# Substitutions in a minibinder against a phycobilisome protein

The binder covered a broad, mostly helical surface of a cyanobacterial phycobilisome protein, where leucines, methionines and aromatic rings lay among charged side chains. The binder itself was a 63-residue chain with two helices separated by a pair of strands and their loops.

Target sequence: MHPKLETLFEEAENRYLKPEELTVLSQYVESLPERLEVYRQIRDREIDIMQTVADRLTAQFPQESKDTLERSIKNALLMLRYCAMAMLLNDEAFVKERLLGWLAQSIQTYKTQPIDSALYKLLNQQLAQSLTAKQINLLKPALVLAQTSLLKLEGASEPKS

Starting binder: MSKEEKIKIAEEFFEVLQEMNSSSEKSIRLGGDGPFEIDLNSPPDNDFFDKTYKKFIKILNKV

The predicted pose of the binder on its target:
């Protein structure tokens, strides 16, 4: 649940909500049919999407070991699933608390920023072919947060002097 | 939003939350080798998802 929405719900137990606060809750509820549809499309198509991404990524990095590509693809599929969850809940903290905490250990161990940057571009292209512009706009806040955070961790972890 | 629409949304939301709280394994083919399996499990978090559903139902009743 979005932290702002959760806060407004708790305040409704203690006080009468203002019209603008009720509008925030109503806008979220009215968006739910589309959010549910986006989640179901991602769930149903995630393997087909990632198979296309995997094929293209292999072509871009033909000399990279399969183990390295497999780790990046596995992490990206997990990232996509958690972004879909965060989009449905309208809760970007879900990405930070569950996804980035868990994946940060893997990313700090394997320094694959060039591969992951190319992977995220390919994934974004496939998502744009699978979803409408309105649906992409629902997913984008979580997706951008996850992708930029993961790439930043990879760059920040390089020891240079 | 009508009562009927709220009931339909609540049912779909519950189904999705149950899916999120379940584990799954996926297979992706890489190169000429057979598929590798991807384990998308995180530990189930029944407390989080139950509380999330209850808060969601309360929100639906207010709007």
């Amino acid at each position: 649940m979005h932290p702002k929405l959760e806060t407004l719900f708790e305040e409704a137990e203690n006080r009468y909500l203002k019209p603008e606060e009720l509008t925030v809750l109503s806008q979220y509820v009215e968006s739910l049919p589309e959010r549910l549809e986006v989640y179901r499309q991602i769930r149903d198509r995630e393997i087909d999407i990632m198979q296309t991404v995997a094929d293209r990524l292999t072509a871009q990095f033909p000399q990279e070991s399969k183990d390295t590509l497999e780790r990046s693809i596995k992490n990206a599929l997990l990232m996509l699933r958690y972004c879909a969850m965060a989009m449905l809940l309208n809760d970007e903290a879900f990405v930070k608390e569950r996804l980035l905490g868990w994946l940060a250990q893997s990313i700090q161990t394997y320094k694959t920023q060039p591969i992951d940057s190319a992977l995220y571009k390919l994934l974004n292209q496939q998502l744009a072919q699978s979803l409408t512009a309105k649906q992409i706009n629902l997913l984008k806040p979580a997706l951008v947060l996850a992708q930029t955070s993961l790439l930043k961790l990879e760059g920040a972890s390089e020891p240079k002097s | 939003m009508s009562k009927e629409e709220k009931i339909k949304i609540a049912e779909e939301f519950f189904e999705v939350l149950q899916e999120m709280n379940s584990s799954s394994e996926k297979s992706i083919r890489l190169g000429g080798d057979g598929p590798f399996e991807i384990d998308l499990n995180s530990p189930p978090d029944n407390d989080f998802f139950d509380k999330t559903y209850k808060k969601f139902i309360k929100i639906l009743n207010k709007v």

All structures and binding outcomes described here came from computational prediction, not from measurement. Each variant was made from the best design so far and compared with it.

## Glu15→Val and Arg29→His

The way I see it, this pair was a non-event for predicted binding. In the binder's first helix, Glu15 had no steady target contact, and valine only grazed the target's Arg40. At loop position 29, histidine kept the backbone hydrogen bond that arginine had made to the target's Gln51, as might be expected of a bond that needs no particular side chain. The binder shifted on the target, and the starting design was retained.

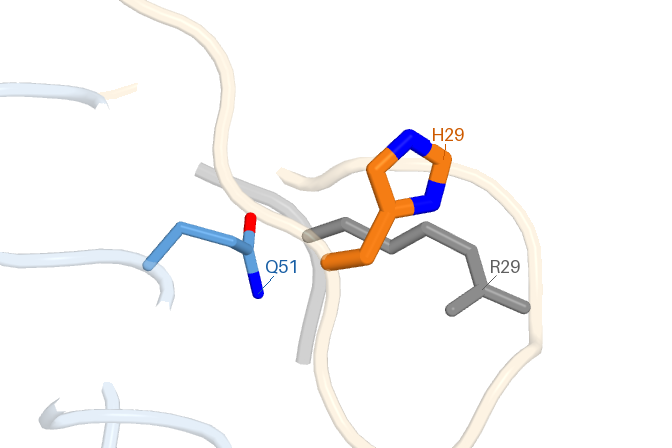
Arg29→His beside the target's Gln51, with the old side chain in gray, the new one in orange and target residues in blue. Each close-up shows one of several predicted models, with close polar atoms joined by dashes; the description keeps to bonds found in a majority of the models.

## Phe36→Arg

Phe36→Arg, when compared with the starting design, produced tighter predicted binding. On the binder's second strand, phenylalanine had rested against the target's Glu70 and Ile73. Arginine gave up Ile73 but lay along Lys66 and Glu70 and formed salt bridges with Asp67 and Glu70. A long, positive side chain probably suited this acidic patch better than an uncharged ring. The substitution was carried forward.

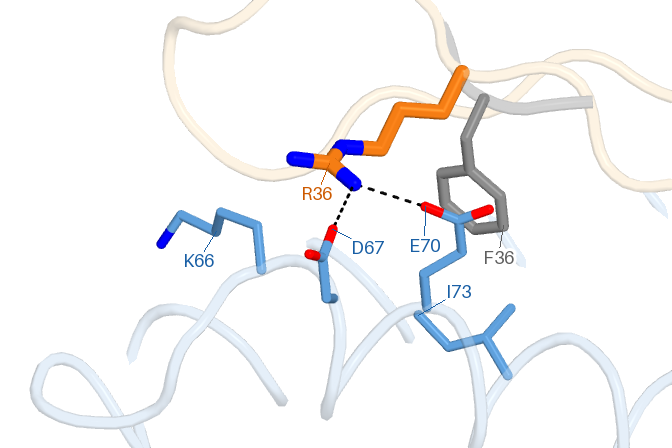
Phe36→Arg with the target's Lys66, Asp67, Glu70 and Ile73.

## Pro43→Val and Phe49→Val

Engineered into the best design so far, these substitutions tightened modelled binding, and both were kept. Neither original residue had a steady target contact. Val43, in the loop after the second strand, just brushed the target's Tyr82, while Val49 in the second helix still made no steady contact.

Nearby, binder residues Asp39 and Ser42 gained backbone hydrogen bonds to the target's Lys74 and Tyr82, and Pro44 met its Phe94. Removing a rigid proline may have let the loop settle, although the pairing left the credit unassigned.

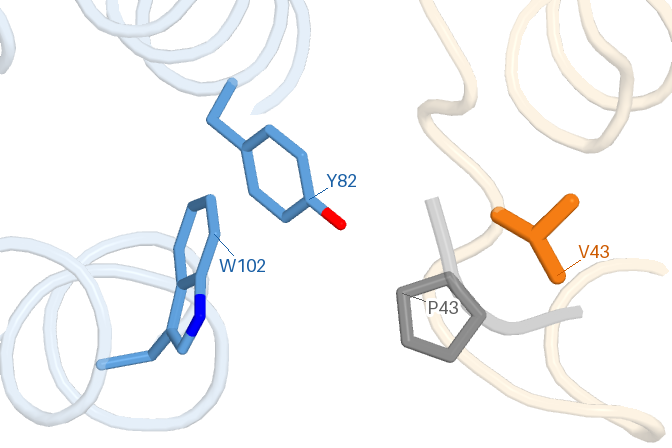
Pro43→Val with the target's Tyr82 and Trp102.

## Val16→Ala and Asn41→Pro

Status of this pair: predicted affinity improved, and both substitutions were carried forward. In the binder's first helix, Val16 had touched the target's Tyr39 and Leu88. Alanine lost Leu88 but stayed against Tyr39 and added a backbone hydrogen bond to it. In the loop, Asn41 had barely reached the target's Leu78, whereas proline packed against it. A smaller side chain may have let the helix sit closer, and proline's nonpolar ring plausibly suited the leucine. Either could have supplied the gain.

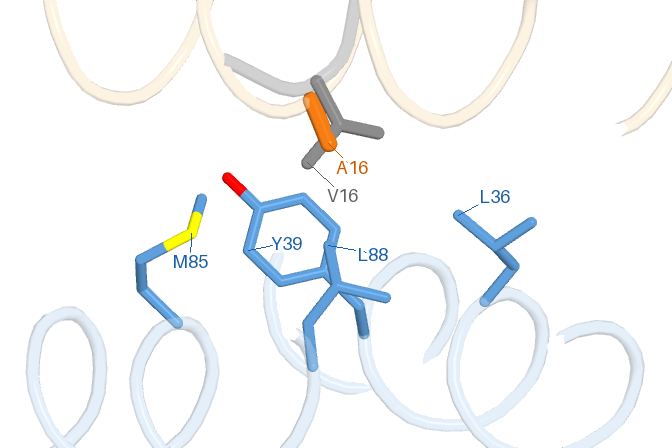
Val16→Ala with the target's Leu36, Tyr39, Met85 and Leu88.

## Ser24→Thr

Against the best design so far, Ser24→Thr likely tied on predicted binding. Both residues, on the binder's first strand, hydrogen-bonded to the target's Arg81. Threonine preserved the hydroxyl group, and its extra methyl apparently added little. Serine stayed.

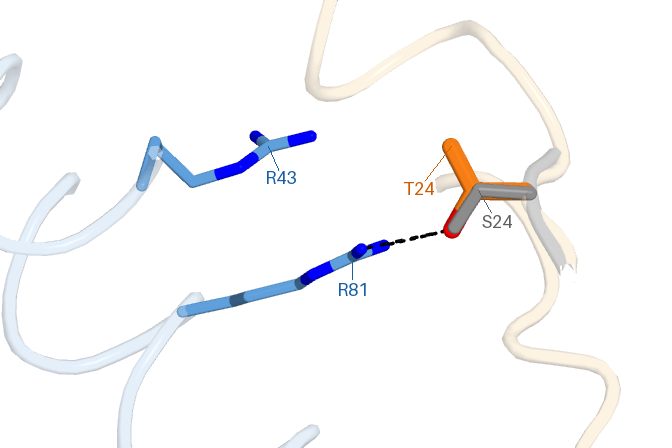
Ser24→Thr with the target's Arg43 and Arg81.

## Met20→Arg and Ile38→Leu

As I read the prediction, this pair was a large loss for binding. Met20, in the binder's first helix, had nestled among the target's Arg81, Tyr82, Met85 and Phe94. Arginine lost the last three and found a salt bridge with the target's Glu46, but also brought its charge close to the positive Arg81. On the second strand, leucine only skimmed the target's Glu70 and Lys74, where isoleucine had packed. Lost nonpolar contact and repulsion may have outweighed the new salt bridge. Both substitutions were dropped.

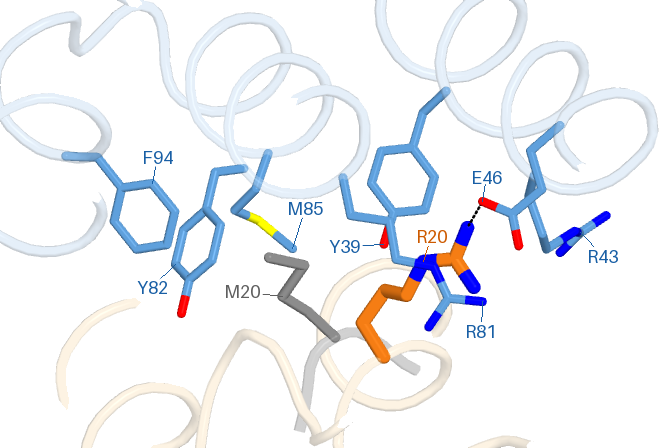
Met20→Arg with target residues including Glu46, Arg81, Tyr82, Met85 and Phe94.

## Met20→Arg and Leu30→Ile

These substitutions, when compared with the best design so far, produced far looser predicted binding. This time the binder's Arg20 held no steady target contact. In the loop between the strands, Ile30 kept leucine's contacts with the target's Lys66, Glu70 and Ile73 but lost Leu69. Two large losses sharing Met20→Arg pointed toward that substitution, though it was never tried alone. Neither change was kept.

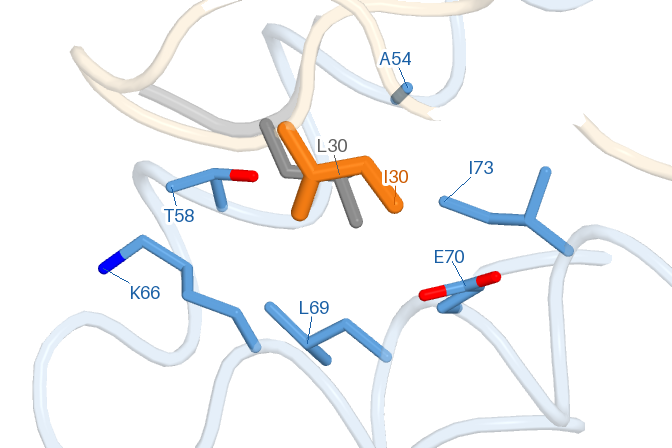
Leu30→Ile with target residues including Lys66, Leu69, Glu70 and Ile73.

## Phe56→Asp and Lys58→Asn

Introduced into the binder's second helix, this pair greatly loosened modelled binding and was discarded. Phe56 had leaned on the target's Leu32, while aspartate barely reached its Met1 and Phe9. Lys58 had lain against the target's Phe9 and formed a salt bridge with Glu13, and asparagine did neither. Short polar side chains seemed poor replacements on this largely nonpolar patch.

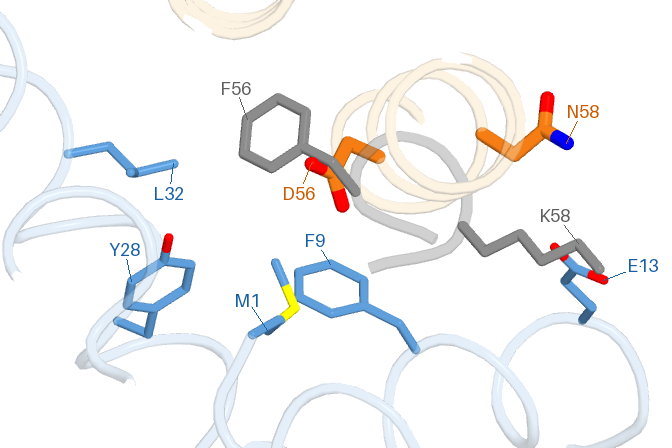
Phe56→Asp and Lys58→Asn with the target's Met1, Phe9, Glu13, Tyr28 and Leu32.

## Ala16→Leu and Asp39→Gly

Status of these substitutions: predicted affinity fell sharply, and neither was kept. Leu16 touched the target's Tyr39 and Arg40 but lacked alanine's backbone hydrogen bond to Tyr39, and the binder's Met20 lost the target's Phe94. Gly39 preserved the backbone hydrogen bond to the target's Lys74. Leucine's bulk may have displaced the helix, or glycine's flexibility may have destabilized the second strand.

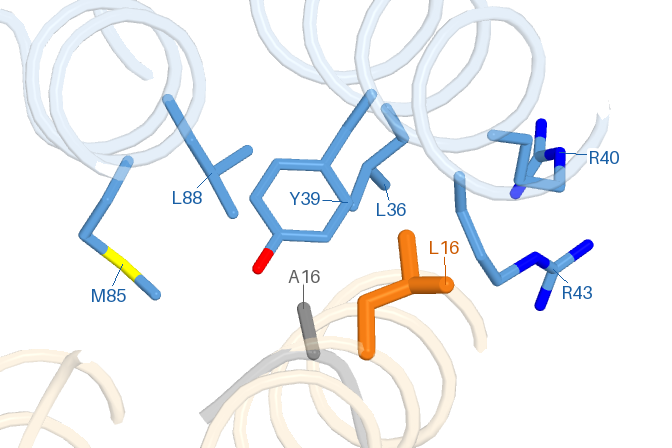
Ala16→Leu with target residues including Tyr39, Arg40 and Leu88.

## Pro44→Val and Lys62→Ala

Against the best design so far, this pair likely won on predicted binding, and both substitutions were carried forward. In the binder's loop, Pro44 had by then only a marginal contact with the target's Tyr82, whereas valine packed against Phe94, a natural partner for a nonpolar side chain. Near the end of the second helix, Lys62 had touched the target's Ala12 and hydrogen-bonded to its backbone, while alanine only grazed Leu22 and Leu25.

The first helix also traded partners, with the binder's Glu12 and Glu19 forming salt bridges to the target's Arg40 and Arg43, and Ala16 losing its hydrogen bond. Val44 offered a plausible explanation, but its effect was not isolated.

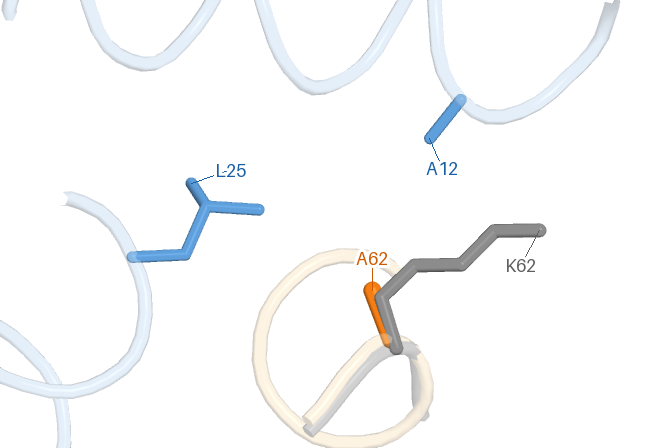
Lys62→Ala with the target's Ala12 and Leu25.

## Met20→Gln and Val43→Pro

To my eye, this pair was a loss for predicted binding. Gln20 kept methionine's contacts with the target's Tyr39 and Met85 and hydrogen-bonded to the backbone of Arg81, but it placed a polar amide where a nonpolar group had been. Restoring proline at binder position 43 kept the target's Tyr82 and lost Phe94. Either change could have weakened the hydrophobic contact, and both were dropped.

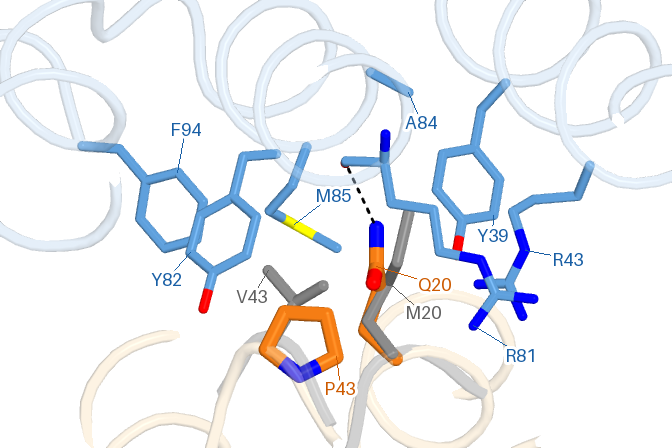
Met20→Gln and Val43→Pro with target residues including Tyr39, Arg81, Tyr82, Met85 and Phe94.

## Ala16→Lys and Asp39→Arg

This pair, when compared with the best design so far, produced looser computed binding and was set aside. Lys16 touched the target's Leu36 instead of Tyr39, and the binder's Glu12 lost both Leu36 and its salt bridge with Arg40. Arg39 barely met the target's Lys74, losing the backbone hydrogen bond. The result fitted limited room at position 16, but a positive charge near Lys74 could also have hurt.

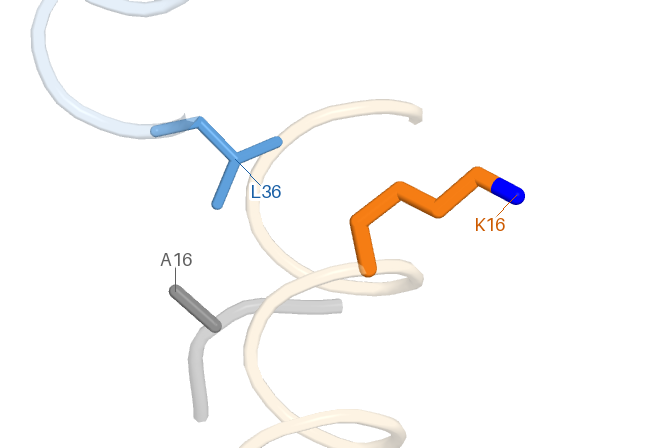
Ala16→Lys with the target's Leu36, the old binder laid onto the new pose.

## Leu17→His and Glu19→Gln

Engineered into the binder's first helix, these substitutions loosened predicted binding and were not kept. Histidine still touched the target's Met85, although it was a more polar partner than leucine. Glutamine preserved the hydrogen bond to the target's Tyr39 but, lacking a charge, lost the salt bridge with Arg43. Either difference could have explained the decline.

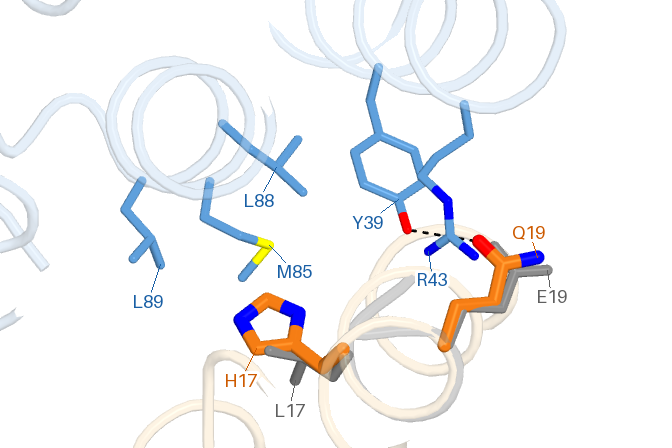
Leu17→His and Glu19→Gln with target residues including Tyr39, Arg43 and Met85.

## Met20→Lys and Phe48→Thr

Status of this pair: predicted affinity was greatly diminished, and both were dropped. The binder's Met20 had contacted the target's Tyr39, Arg81 and Met85, and Phe48 in the second helix had covered Leu89, Phe94 and Arg98. Neither replacement held a steady contact. Lysine's charge and threonine's small size probably cost the binder two hydrophobic anchors at once.

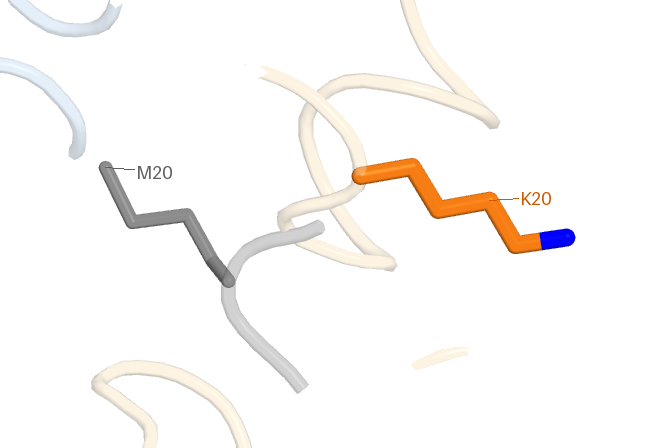
Met20→Lys, with the old binder laid onto the new pose and no target residue close enough to draw.

## Pro41→Phe and Asp45→Asn

Against the best design so far, these loop substitutions likely lost on predicted binding, and neither was kept. Phe41 retained proline's contact with the target's Leu78 and added Lys74 and Trp102, while Asn45 lost aspartate's faint contact with the target's Arg98. Meanwhile, the binder's Val43 and Phe48 lost the target's Phe94 and Leu89, respectively. The larger ring may have gained its contacts by disturbing its neighbors, though the lost charge could also have mattered.

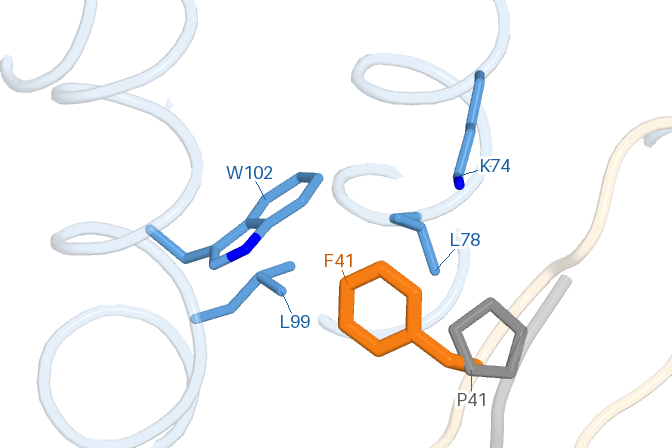
Pro41→Phe with the target's Lys74, Leu78, Leu99 and Trp102.

## Asp45→Glu

The way I see it, Asp45→Glu made no real difference to predicted binding. Aspartate in this binder loop had barely reached the target's Arg98, and the longer glutamate formed a salt bridge with it. Competition from water may have offset the benefit. Aspartate stayed.

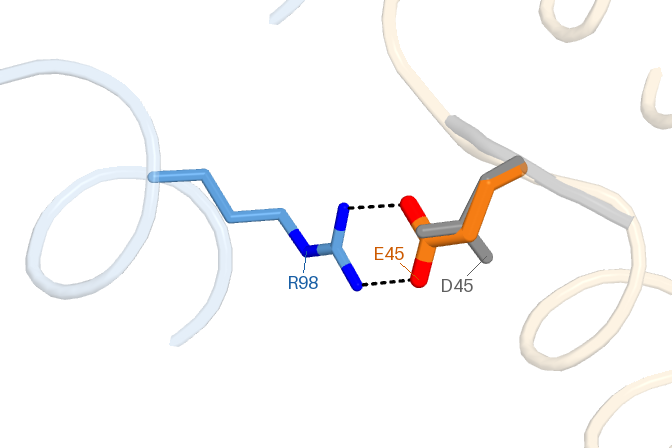
Asp45→Glu with the target's Arg98.

## What this target wants from a binder

The best design overall carried Val16→Ala, Phe36→Arg, Asn41→Pro, Pro43→Val, Pro44→Val, Phe49→Val and Lys62→Ala. It was predicted to bind far better than the starting design, with a confidently modelled interface.

Final binder: MSKEEKIKIAEEFFEALQEMNSSSEKSIRLGGDGPREIDLPSVVDNDFVDKTYKKFIKILNAV

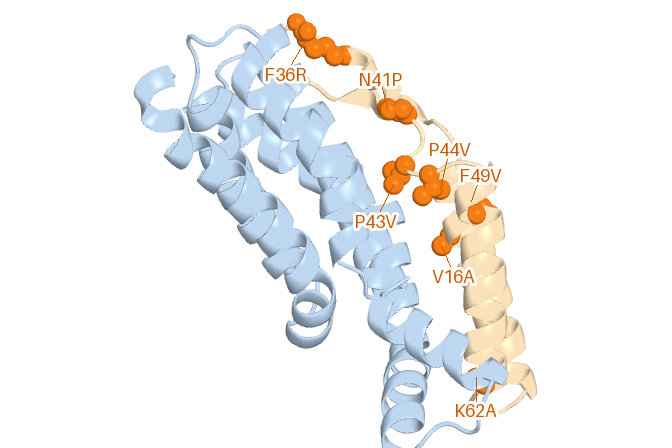
The final complex, with the target in pale blue, the binder in pale orange and side chains that differ from the start as orange spheres.

The predictions favored nonpolar binder side chains over the target's hydrophobic patches: Leu17 and Met20 at Met85, Pro41 at Leu78, Val43, Val44 and Phe48 around Phe94, and Phe56 at Leu32. They favored a small residue at position 16, facing the target's Tyr39. Among charged binder residues, the clearest case was Arg36 beside the target's Asp67 and Glu70, the only gain from a single substitution. Paired changes also supported keeping Glu19 opposite the target's Arg43 and Lys58 opposite its Glu13.

The predictions disfavored variants with charged or polar residues at binder position 20, bulk at 16 or 41, or small polar replacements for Phe48 and Phe56, although each of these changes came with a second substitution. An added salt bridge or contact was no guarantee of better predicted binding, especially when existing nonpolar packing was lost.